# Fitting a nanobody around an isoleucine on a CENP-V/GFA protein

An isoleucine sits on an exposed strand of a bacterial CENP-V/GFA domain-containing protein, a greasy side chain with charged neighbours. That surface is our target, and the binder is a nanobody.

Target sequence: MLTPGRCQCGNISFILEWLPDPIAIPARACSCSFCATHAGVWTSCPSGKLQVRIRNPAQVRKHSFATETAQFHVCEGCGDVPLVTSQIEGQTFAVVNTHALQGIAPALLKHQSTSFDGESAEARMARRRQHWIAEVLISEDPL

Starting nanobody: DVQLVESGGGLVQPGGSLRLSCAASESTIGSDWMAWYRQGPGEQRELVAVILPGDIERYADSVKGRFTISRDNAKNMVYLLMSNLRPEDTAVYYCNRLFEEPWGQGTQVTVSS

Predicted starting complex, target first:
Amino acid sequence: MLTPGRCQCGNISFILEWLPDPIAIPARACSCSFCATHAGVWTSCPSGKLQVRIRNPAQVRKHSFATETAQFHVCEGCGDVPLVTSQIEGQTFAVVNTHALQGIAPALLKHQSTSFDGESAEARMARRRQHWIAEVLISEDPL
Amino acid sequence: DVQLVESGGGLVQPGGSLRLSCAASESTIGSDWMAWYRQGPGEQRELVAVILPGDIERYADSVKGRFTISRDNAKNMVYLLMSNLRPEDTAVYYCNRLFEEPWGQGTQVTVSS
Repeated sequence: MLTPGRCQCGNISFILEWLPDPIAIPARACSCSFCATHAGVWTSCPSGKLQVRIRNPAQVRKHSFATETAQFHVCEGCGDVPLVTSQIEGQTFAVVNTHALQGIAPALLKHQSTSFDGESAEARMARRRQHWIAEVLISEDPL
Repeated sequence: DVQLVESGGGLVQPGGSLRLSCAASESTIGSDWMAWYRQGPGEQRELVAVILPGDIERYADSVKGRFTISRDNAKNMVYLLMSNLRPEDTAVYYCNRLFEEPWGQGTQVTVSS
């Protein structure tokens, strides 16, 4: 299944290819104050492929928490957060915000609440290696 | 303001082939993410195929293995080669930069026996 996505202004856009095709798409709501403010509801497909285009990189702020294990890509033009990335042993892993997805039937979304309080850095990175999108290409337009 | 003009649609029998063309008014489409969309009767517009920089191609599952997107930067053209056409491929086909507006008139493809 091929799913396009974008922030509201289109500065950050992407194509997600699902492998396998999903019967149900996990929609993992994070309860932290940042995710609540930015409507952060995350999904991934470990064997999927994600291609990201950033039209104006100067309008993207990379936000991280004190652990600095993940970077939230915030569009400064519209305030949306379409994806989060993590670097693990030189490889980029990602999740995408379900609110950025285009053309997804609501019946496919399976909403979940998620908390990882108390998780060690090693456990967090192992979980991301297992569940996050492992094939990620980010292309920035020249400016 | 970039104009994109779709052409090459028509009536074909099931199993037939068509090549759609998209003429761009500007010469720099080779660095863009170019897409074909379609809209069937009473349906929402759906993404069919995308060509990315480096000529990376992505397809909706419904057309994978049957449709081929390509571009010719020297002619400022994007193509959609459609083969093994089915009645469910009947739609107005639109070419655009991914997520861009406005839409052109599109080109009608009708697959019927």

Residues are numbered sequentially along each chain, without an antibody scheme. Every structure and every shift in binding described here comes from computation, not measurement.

At the start, the nanobody's Trp33 and Leu98 rest against that isoleucine, Ile15. Nearby, its Asp32 and Glu100 form salt bridges with the target's Arg53 and Arg55, respectively, while its Arg58 and Lys64 pair with the target's Glu17. A script picks replacements in the nanobody's binding loops, CDR1, CDR2 and CDR3, and applies each set to the best design so far.

## The side chains around Ile15

What does p.Trp33Tyr + p.Phe99Asp do? It gives a far poorer predicted binder than the start. Trp33 originally covers the target's Ile15, Gln51, Val52 and Arg53, while Phe99 lies against a patch including Pro4, Gly5 and Arg6. A smaller ring and a new charge may both weaken that packing, but the model cannot place this variant reliably.

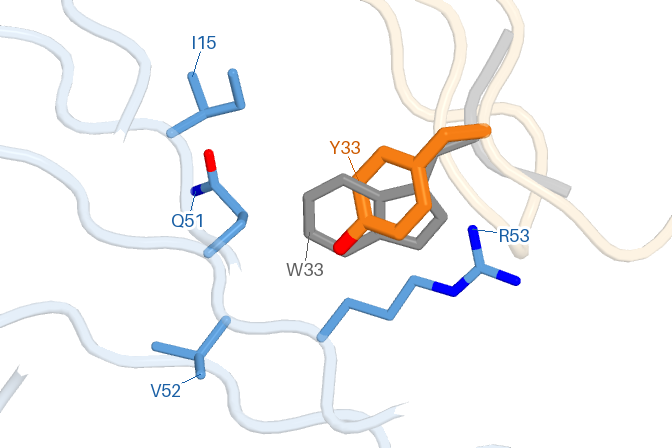
The p.Trp33Tyr replacement laid onto the earlier pose, with the old side chain gray, the new one orange and target Ile15, Gln51, Val52 and Arg53 blue. Dashes in these pictures mark polar contacts in a single prediction; the text counts only contacts that most of the models share.

How about p.Leu98Pro + p.Phe99Tyr? Predicted binding is essentially unchanged, so the starting design stays. Tyr99 keeps most of the old ring's packing and adds a hydrogen bond to the backbone of target Phe14. Pro98 only grazes the target's Ile15, which the nanobody's Leu47 now reaches, so gains and losses may cancel.

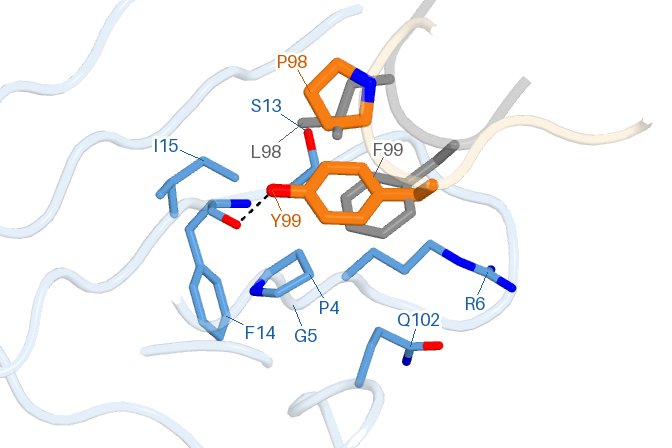
A view of p.Leu98Pro + p.Phe99Tyr near target Pro4, Arg6, Phe14 and Ile15.

Where does p.Trp33Tyr + p.Glu100Trp lead? By the model, this design is much less likely to bind, and no dependable pose emerges. It shrinks the ring over target Ile15 and removes the acid paired with target Arg55. Tyr33 is a suspect, having appeared in the earlier setback, but it is never tested alone.

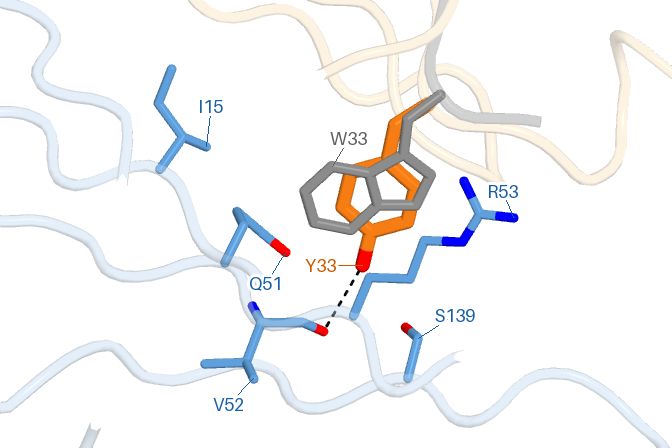
The p.Trp33Tyr replacement beside target Ile15, Gln51, Val52 and Arg53.

## The Glu17 side

What happens with p.Ser31Tyr + p.Arg58His? The result is a far poorer predicted binder with an uncertain pose. Ser31 hardly meets the target, whereas Arg58 leans on target Leu2 and pairs with Glu17. Histidine is shorter and mostly neutral, so it probably cannot maintain that salt bridge.

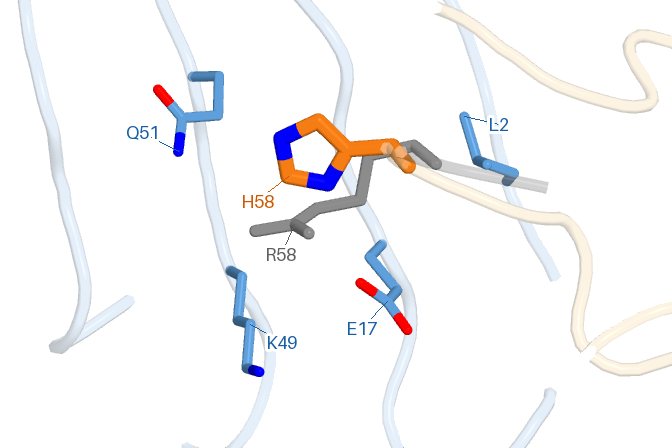
The p.Arg58His replacement with target Leu2, Glu17, Lys49 and Gln51.

And with p.Arg58Phe + p.Leu98Pro? Binding becomes much less likely, by the model, which finds no convincing placement. Phenylalanine could rest on target Leu2 but offers Glu17 no charge. Since Pro98 is tolerated alongside Tyr99, suspicion falls mainly on the loss of Arg58.

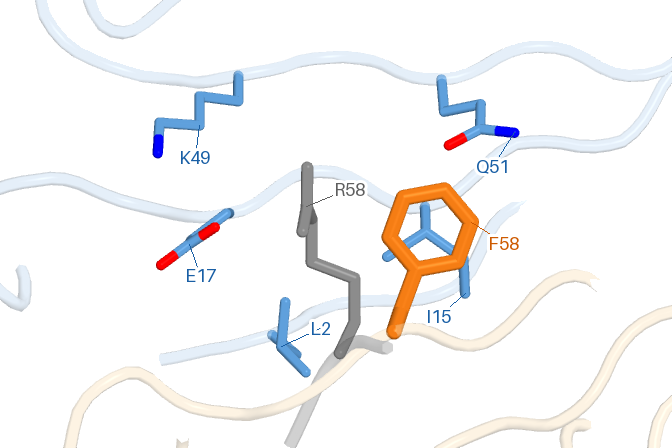
The p.Arg58Phe replacement near target Leu2, Ile15 and Glu17.

How does p.Arg58Asp + p.Tyr59Phe fare? It is a much poorer predicted binder, with no trustworthy pose. Tyr59 only brushes target Leu2, so the charge reversal looks the likelier cause. Aspartate would remove the like-charge pairing with target Lys49, but could repel Glu17, which arginine attracts.

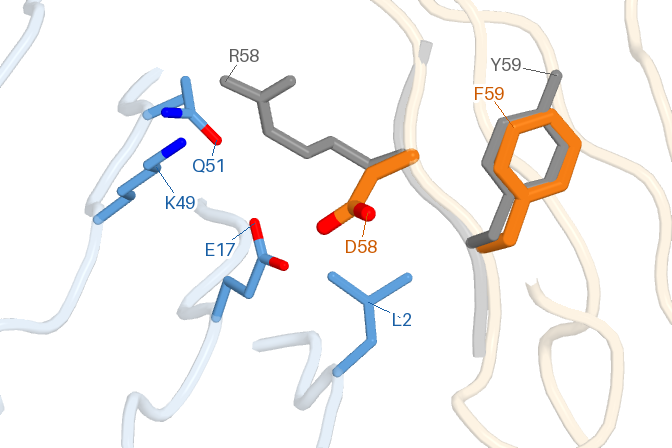
The p.Arg58Asp + p.Tyr59Phe variant laid onto the earlier pose, beside target Leu2, Glu17 and Lys49.

## Arg53 and the neighbouring strands

What comes of p.Ser31Pro + p.Asp32Val? The model rates it far less likely to bind and cannot settle on a structure. Valine cannot replace the salt bridge from Asp32 to target Arg53, and proline may also distort CDR1. The starting nanobody remains the best design so far.

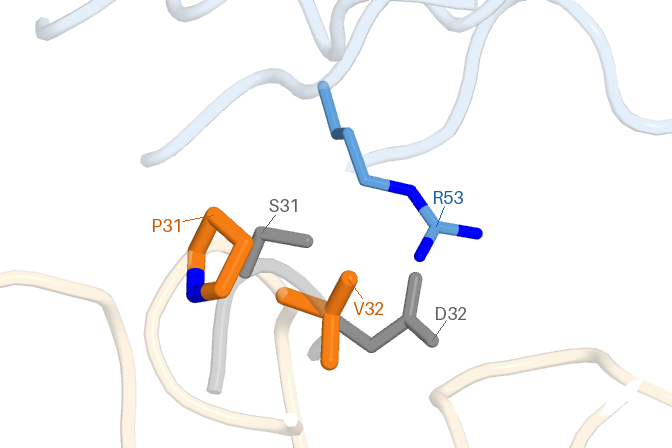
A close-up of p.Ser31Pro + p.Asp32Val next to target Arg53.

What about p.Asp32Glu + p.Glu100Pro? This is a better predicted binder and becomes the best design so far. Glu32, one carbon longer than aspartate, pairs with both Arg53 and Arg55 on the target. Pro100 makes no consistent contact, while Leu98 gains packing against target Pro4. The longer acid seems to take over the job of Glu100, though either replacement could account for the gain.

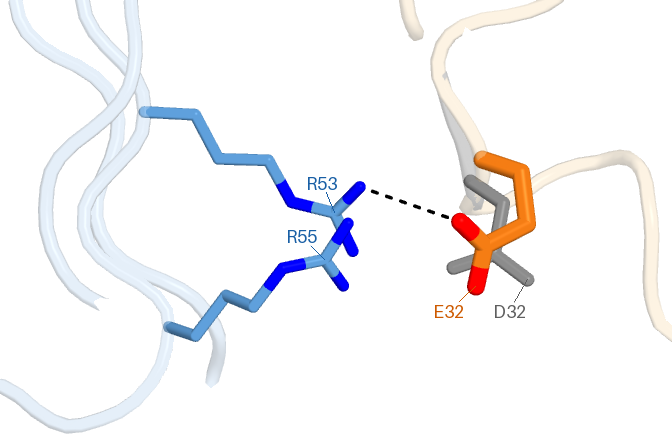
The p.Asp32Glu replacement with target Arg53 and Arg55.

With Glu32 and Pro100 in place, what does p.Val50Thr + p.Ile56Phe bring? It yields a far poorer predicted binder that cannot be placed with confidence. Val50 sits against target Ile15, where threonine would introduce a hydroxyl into a greasy contact. Ile56 only skims target Gln51 and Leu137, and a bulkier ring may not fit there.

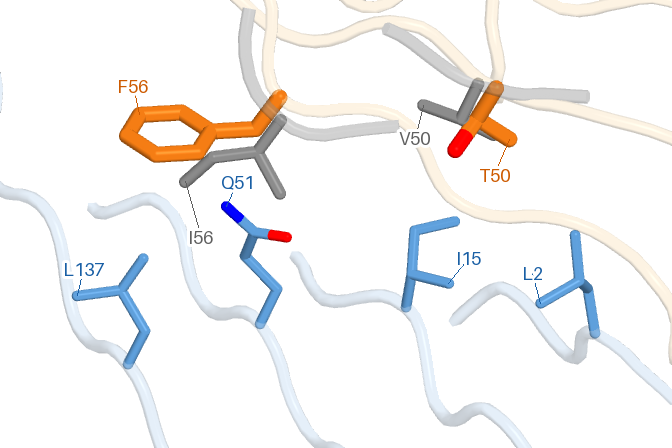
A view of p.Val50Thr + p.Ile56Phe among target Leu2, Ile15, Gln51 and Leu137.

## CDR3 and the loops at Gly10 and Arg55

How does the interface respond to p.Ser31Lys + p.Phe99Tyr? The design is more likely to bind, by the model, and both replacements carry forward. Tyr99 leaves the target's Pro4 patch for Gly10 and Arg55, and Pro100 settles against target Arg6 and Cys9. Arg58 gains a hydrogen bond to target Gln51, while position 31 loses its backbone hydrogen bond to target Arg53 and some packing elsewhere disappears. Tyr99 does not move this way when paired earlier with Pro98, so its effect probably depends on the surrounding loop.

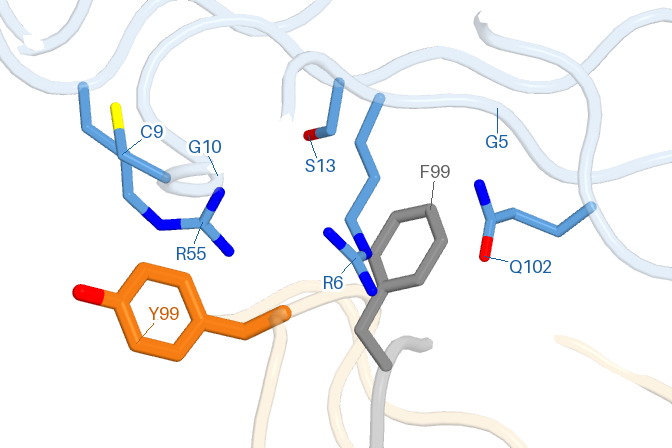
The p.Phe99Tyr replacement near target Arg6, Cys9, Gly10 and Arg55.

What follows from p.Arg97Gln + p.Tyr99Met? It makes a better predicted binder, now the best design so far. Arg97 has no lasting target contact, whereas Gln97 hydrogen-bonds through its backbone to target Arg55. Met99 keeps the tyrosine's contacts with target Gly10 and Arg55, although Pro100 slips off Gly10. Removing a positive charge near the target's arginines may help, as may methionine's flexibility.

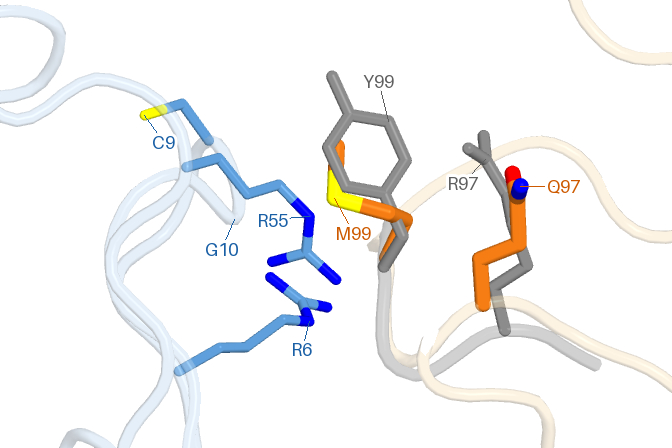
A close-up of p.Arg97Gln + p.Tyr99Met with target Arg6, Cys9, Gly10 and Arg55.

Where does p.Tyr59Phe + p.Pro100Lys take that design? The model finds it much less likely to bind. Position 59 still just brushes target Leu2, but Lys100 gives up the proline's packing against target Arg6 and Cys9. Met99 also shifts from the target's Gly10 and Arg55 to Pro4 and Gly5, suggesting that proline's rigid ring helps position CDR3.

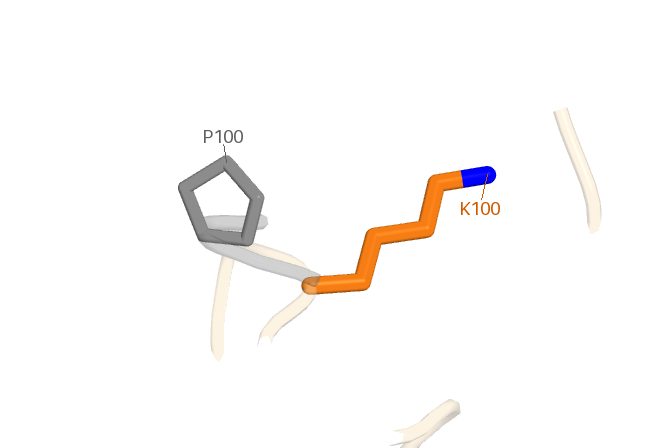
The p.Pro100Lys replacement, with the old binder laid onto the new pose and no target residue near enough to draw.

What is the effect of p.Leu52Met + p.Leu98Ile? The nanobody becomes a far poorer predicted binder. Ile98 still touches target Ile15, and Met52 makes fuller contact with target Gln51 than leucine does, so the contacts do not explain the drop.

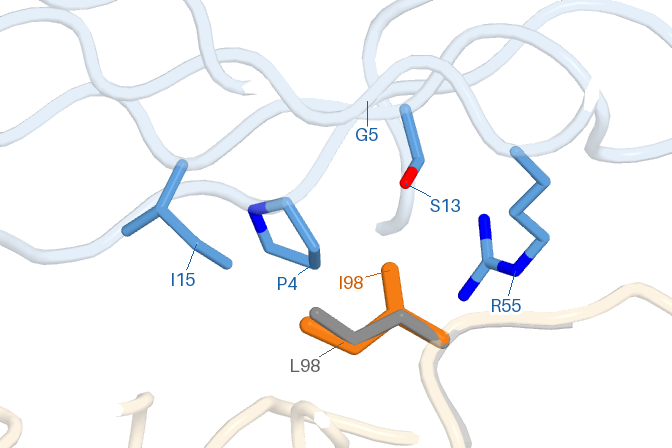
The p.Leu98Ile replacement near target Pro4, Ser13, Ile15 and Arg55.

How does p.Leu98Val + p.Pro100Ala compare? By the model, binding is far less likely. Val98 stays against target Ile15, but Ala100 loses hold of target Arg6 and Cys9. Gln97 and Met99 both part from target Arg55, and Met99 again drifts toward target Pro4. The repeated shift supports a shaping role for Pro100, though valine may contribute.

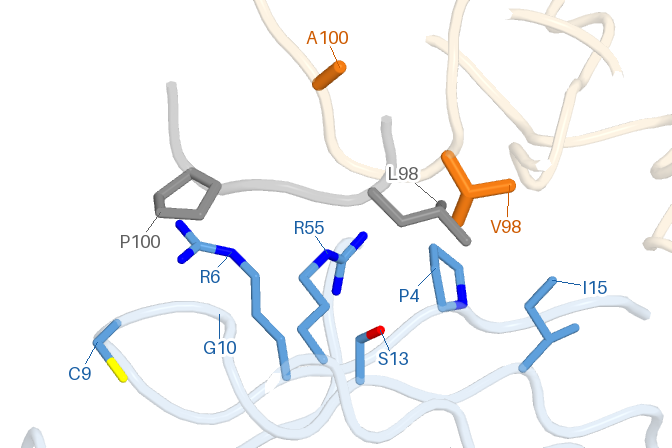
A view of p.Leu98Val + p.Pro100Ala beside target Arg6, Cys9, Ile15 and Arg55.

And p.Gln97Asp + p.Pro100Trp? This design is a much poorer predicted binder, with no reliable pose to inspect. Tryptophan may be too large for the proline's place beside target Arg6 and Cys9, and aspartate may disturb the backbone bond to target Arg55.

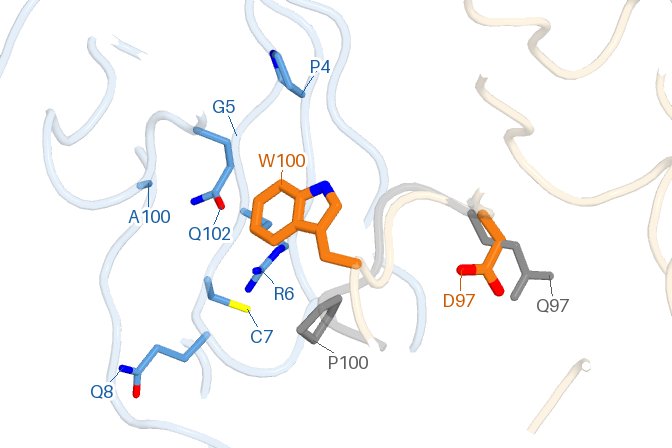
The p.Gln97Asp + p.Pro100Trp variant laid onto the earlier pose, near target Pro4, Arg6, Cys7 and Gln8.

What if the pair is p.Gln97Asp + p.Leu98Val? It is far less likely to bind, by the model. Asp97 forms salt bridges with target Arg53 and Arg55, and Val98 still meets Ile15. However, Val50 loses target Ile15, Met99 loses target Arg55 and Pro100 loses target Cys9. The new charge pairs apparently do not make up for the lost packing.

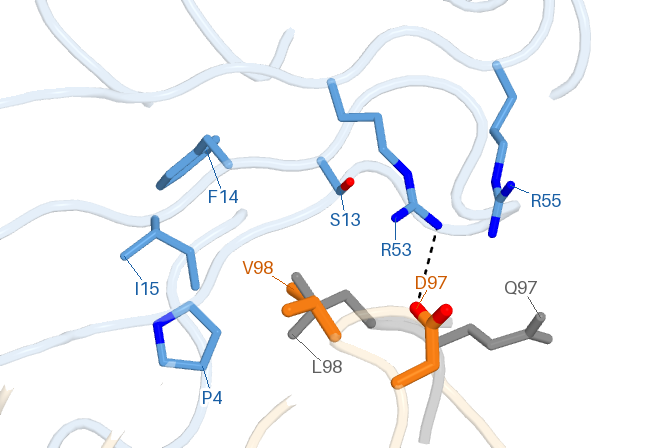
A close-up of p.Gln97Asp + p.Leu98Val with target Ile15, Arg53 and Arg55.

## CDR1 over the strands

What changes with p.Trp33Phe + p.Leu52Ile? The model judges it about as likely to bind as the best design so far, so neither replacement is kept. Phe33 retains target Gln51, Val52 and Arg53 but trades Ile15 for Ser13 and Phe14. Ile52 rests on target Gln51, Lys31 hydrogen-bonds with target Arg53 and Pro142, and Thr28 reaches target Leu143. These additions may offset the smaller ring.

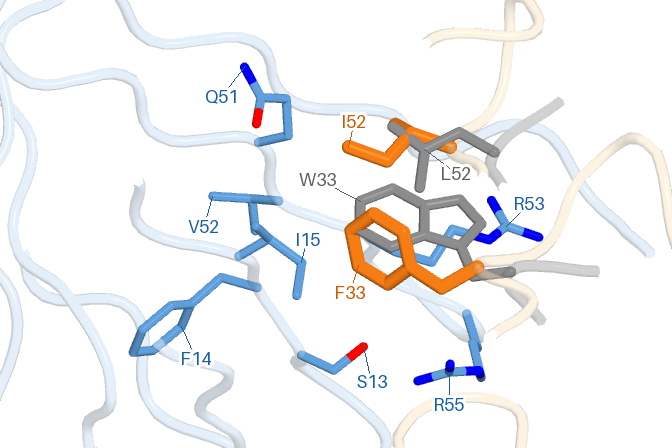
A view of p.Trp33Phe + p.Leu52Ile among target Ser13, Phe14, Ile15, Gln51 and Arg53.

How does p.Glu32Trp + p.Trp33Asn turn out? It produces a far poorer predicted binder whose placement is unresolved. The acid facing target Arg53 is gone, and a small polar side chain replaces the broad ring over target Ile15. A tryptophan one position earlier does not appear to compensate.

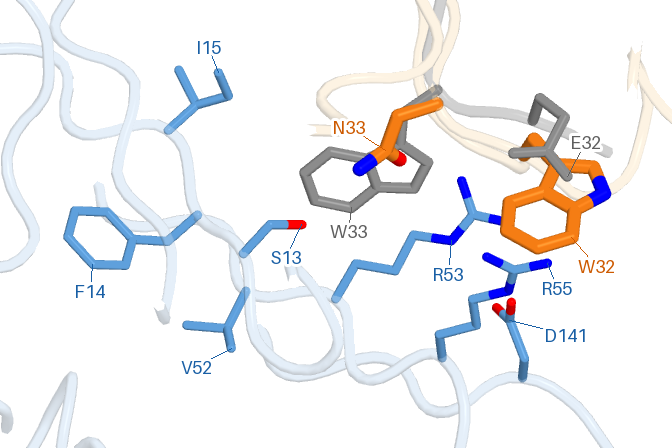
A close-up of p.Glu32Trp + p.Trp33Asn near target Ile15, Val52, Arg53 and Arg55.

## The whole interface

The best design overall carries p.Ser31Lys + p.Asp32Glu + p.Arg97Gln + p.Phe99Met + p.Glu100Pro. It is a far better predicted binder than the start, with a confidently modelled interface.

Its sequence: DVQLVESGGGLVQPGGSLRLSCAASESTIGKEWMAWYRQGPGEQRELVAVILPGDIERYADSVKGRFTISRDNAKNMVYLLMSNLRPEDTAVYYCNQLMPEPWGQGTQVTVSS

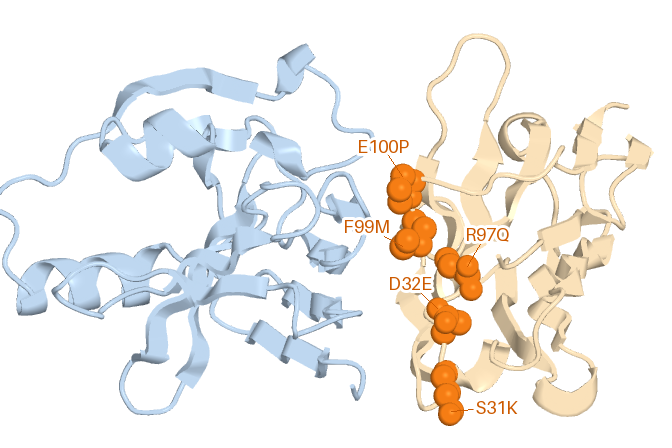
The complete complex, with the target pale blue, the nanobody pale orange and side chains that differ from the start as orange spheres.

On this target, the predictions favor a hydrophobic cover for Ile15, supplied by the nanobody's Trp33, Val50 and Leu98. Phenylalanine can serve at 33 alongside Ile52, but designs with tyrosine or asparagine there fare badly, as do those with threonine at 50, or valine or isoleucine at 98.

Around that centre, they favor matched charges: an acid at 32 for target Arg53, and arginine at 58, accompanied by Lys64, for target Glu17. In CDR3, they prefer a neutral Gln97 beside target Arg55, a flexible Met99 against Gly10 and Arg55, and a rigid Pro100 against Arg6 and Cys9.

Because the replacements come in pairs, these preferences for single positions are inferences. Together, the predictions argue against making the centre more polar, removing the charges at 32 or 58, replacing Pro100, or adding salt bridges at the expense of packing.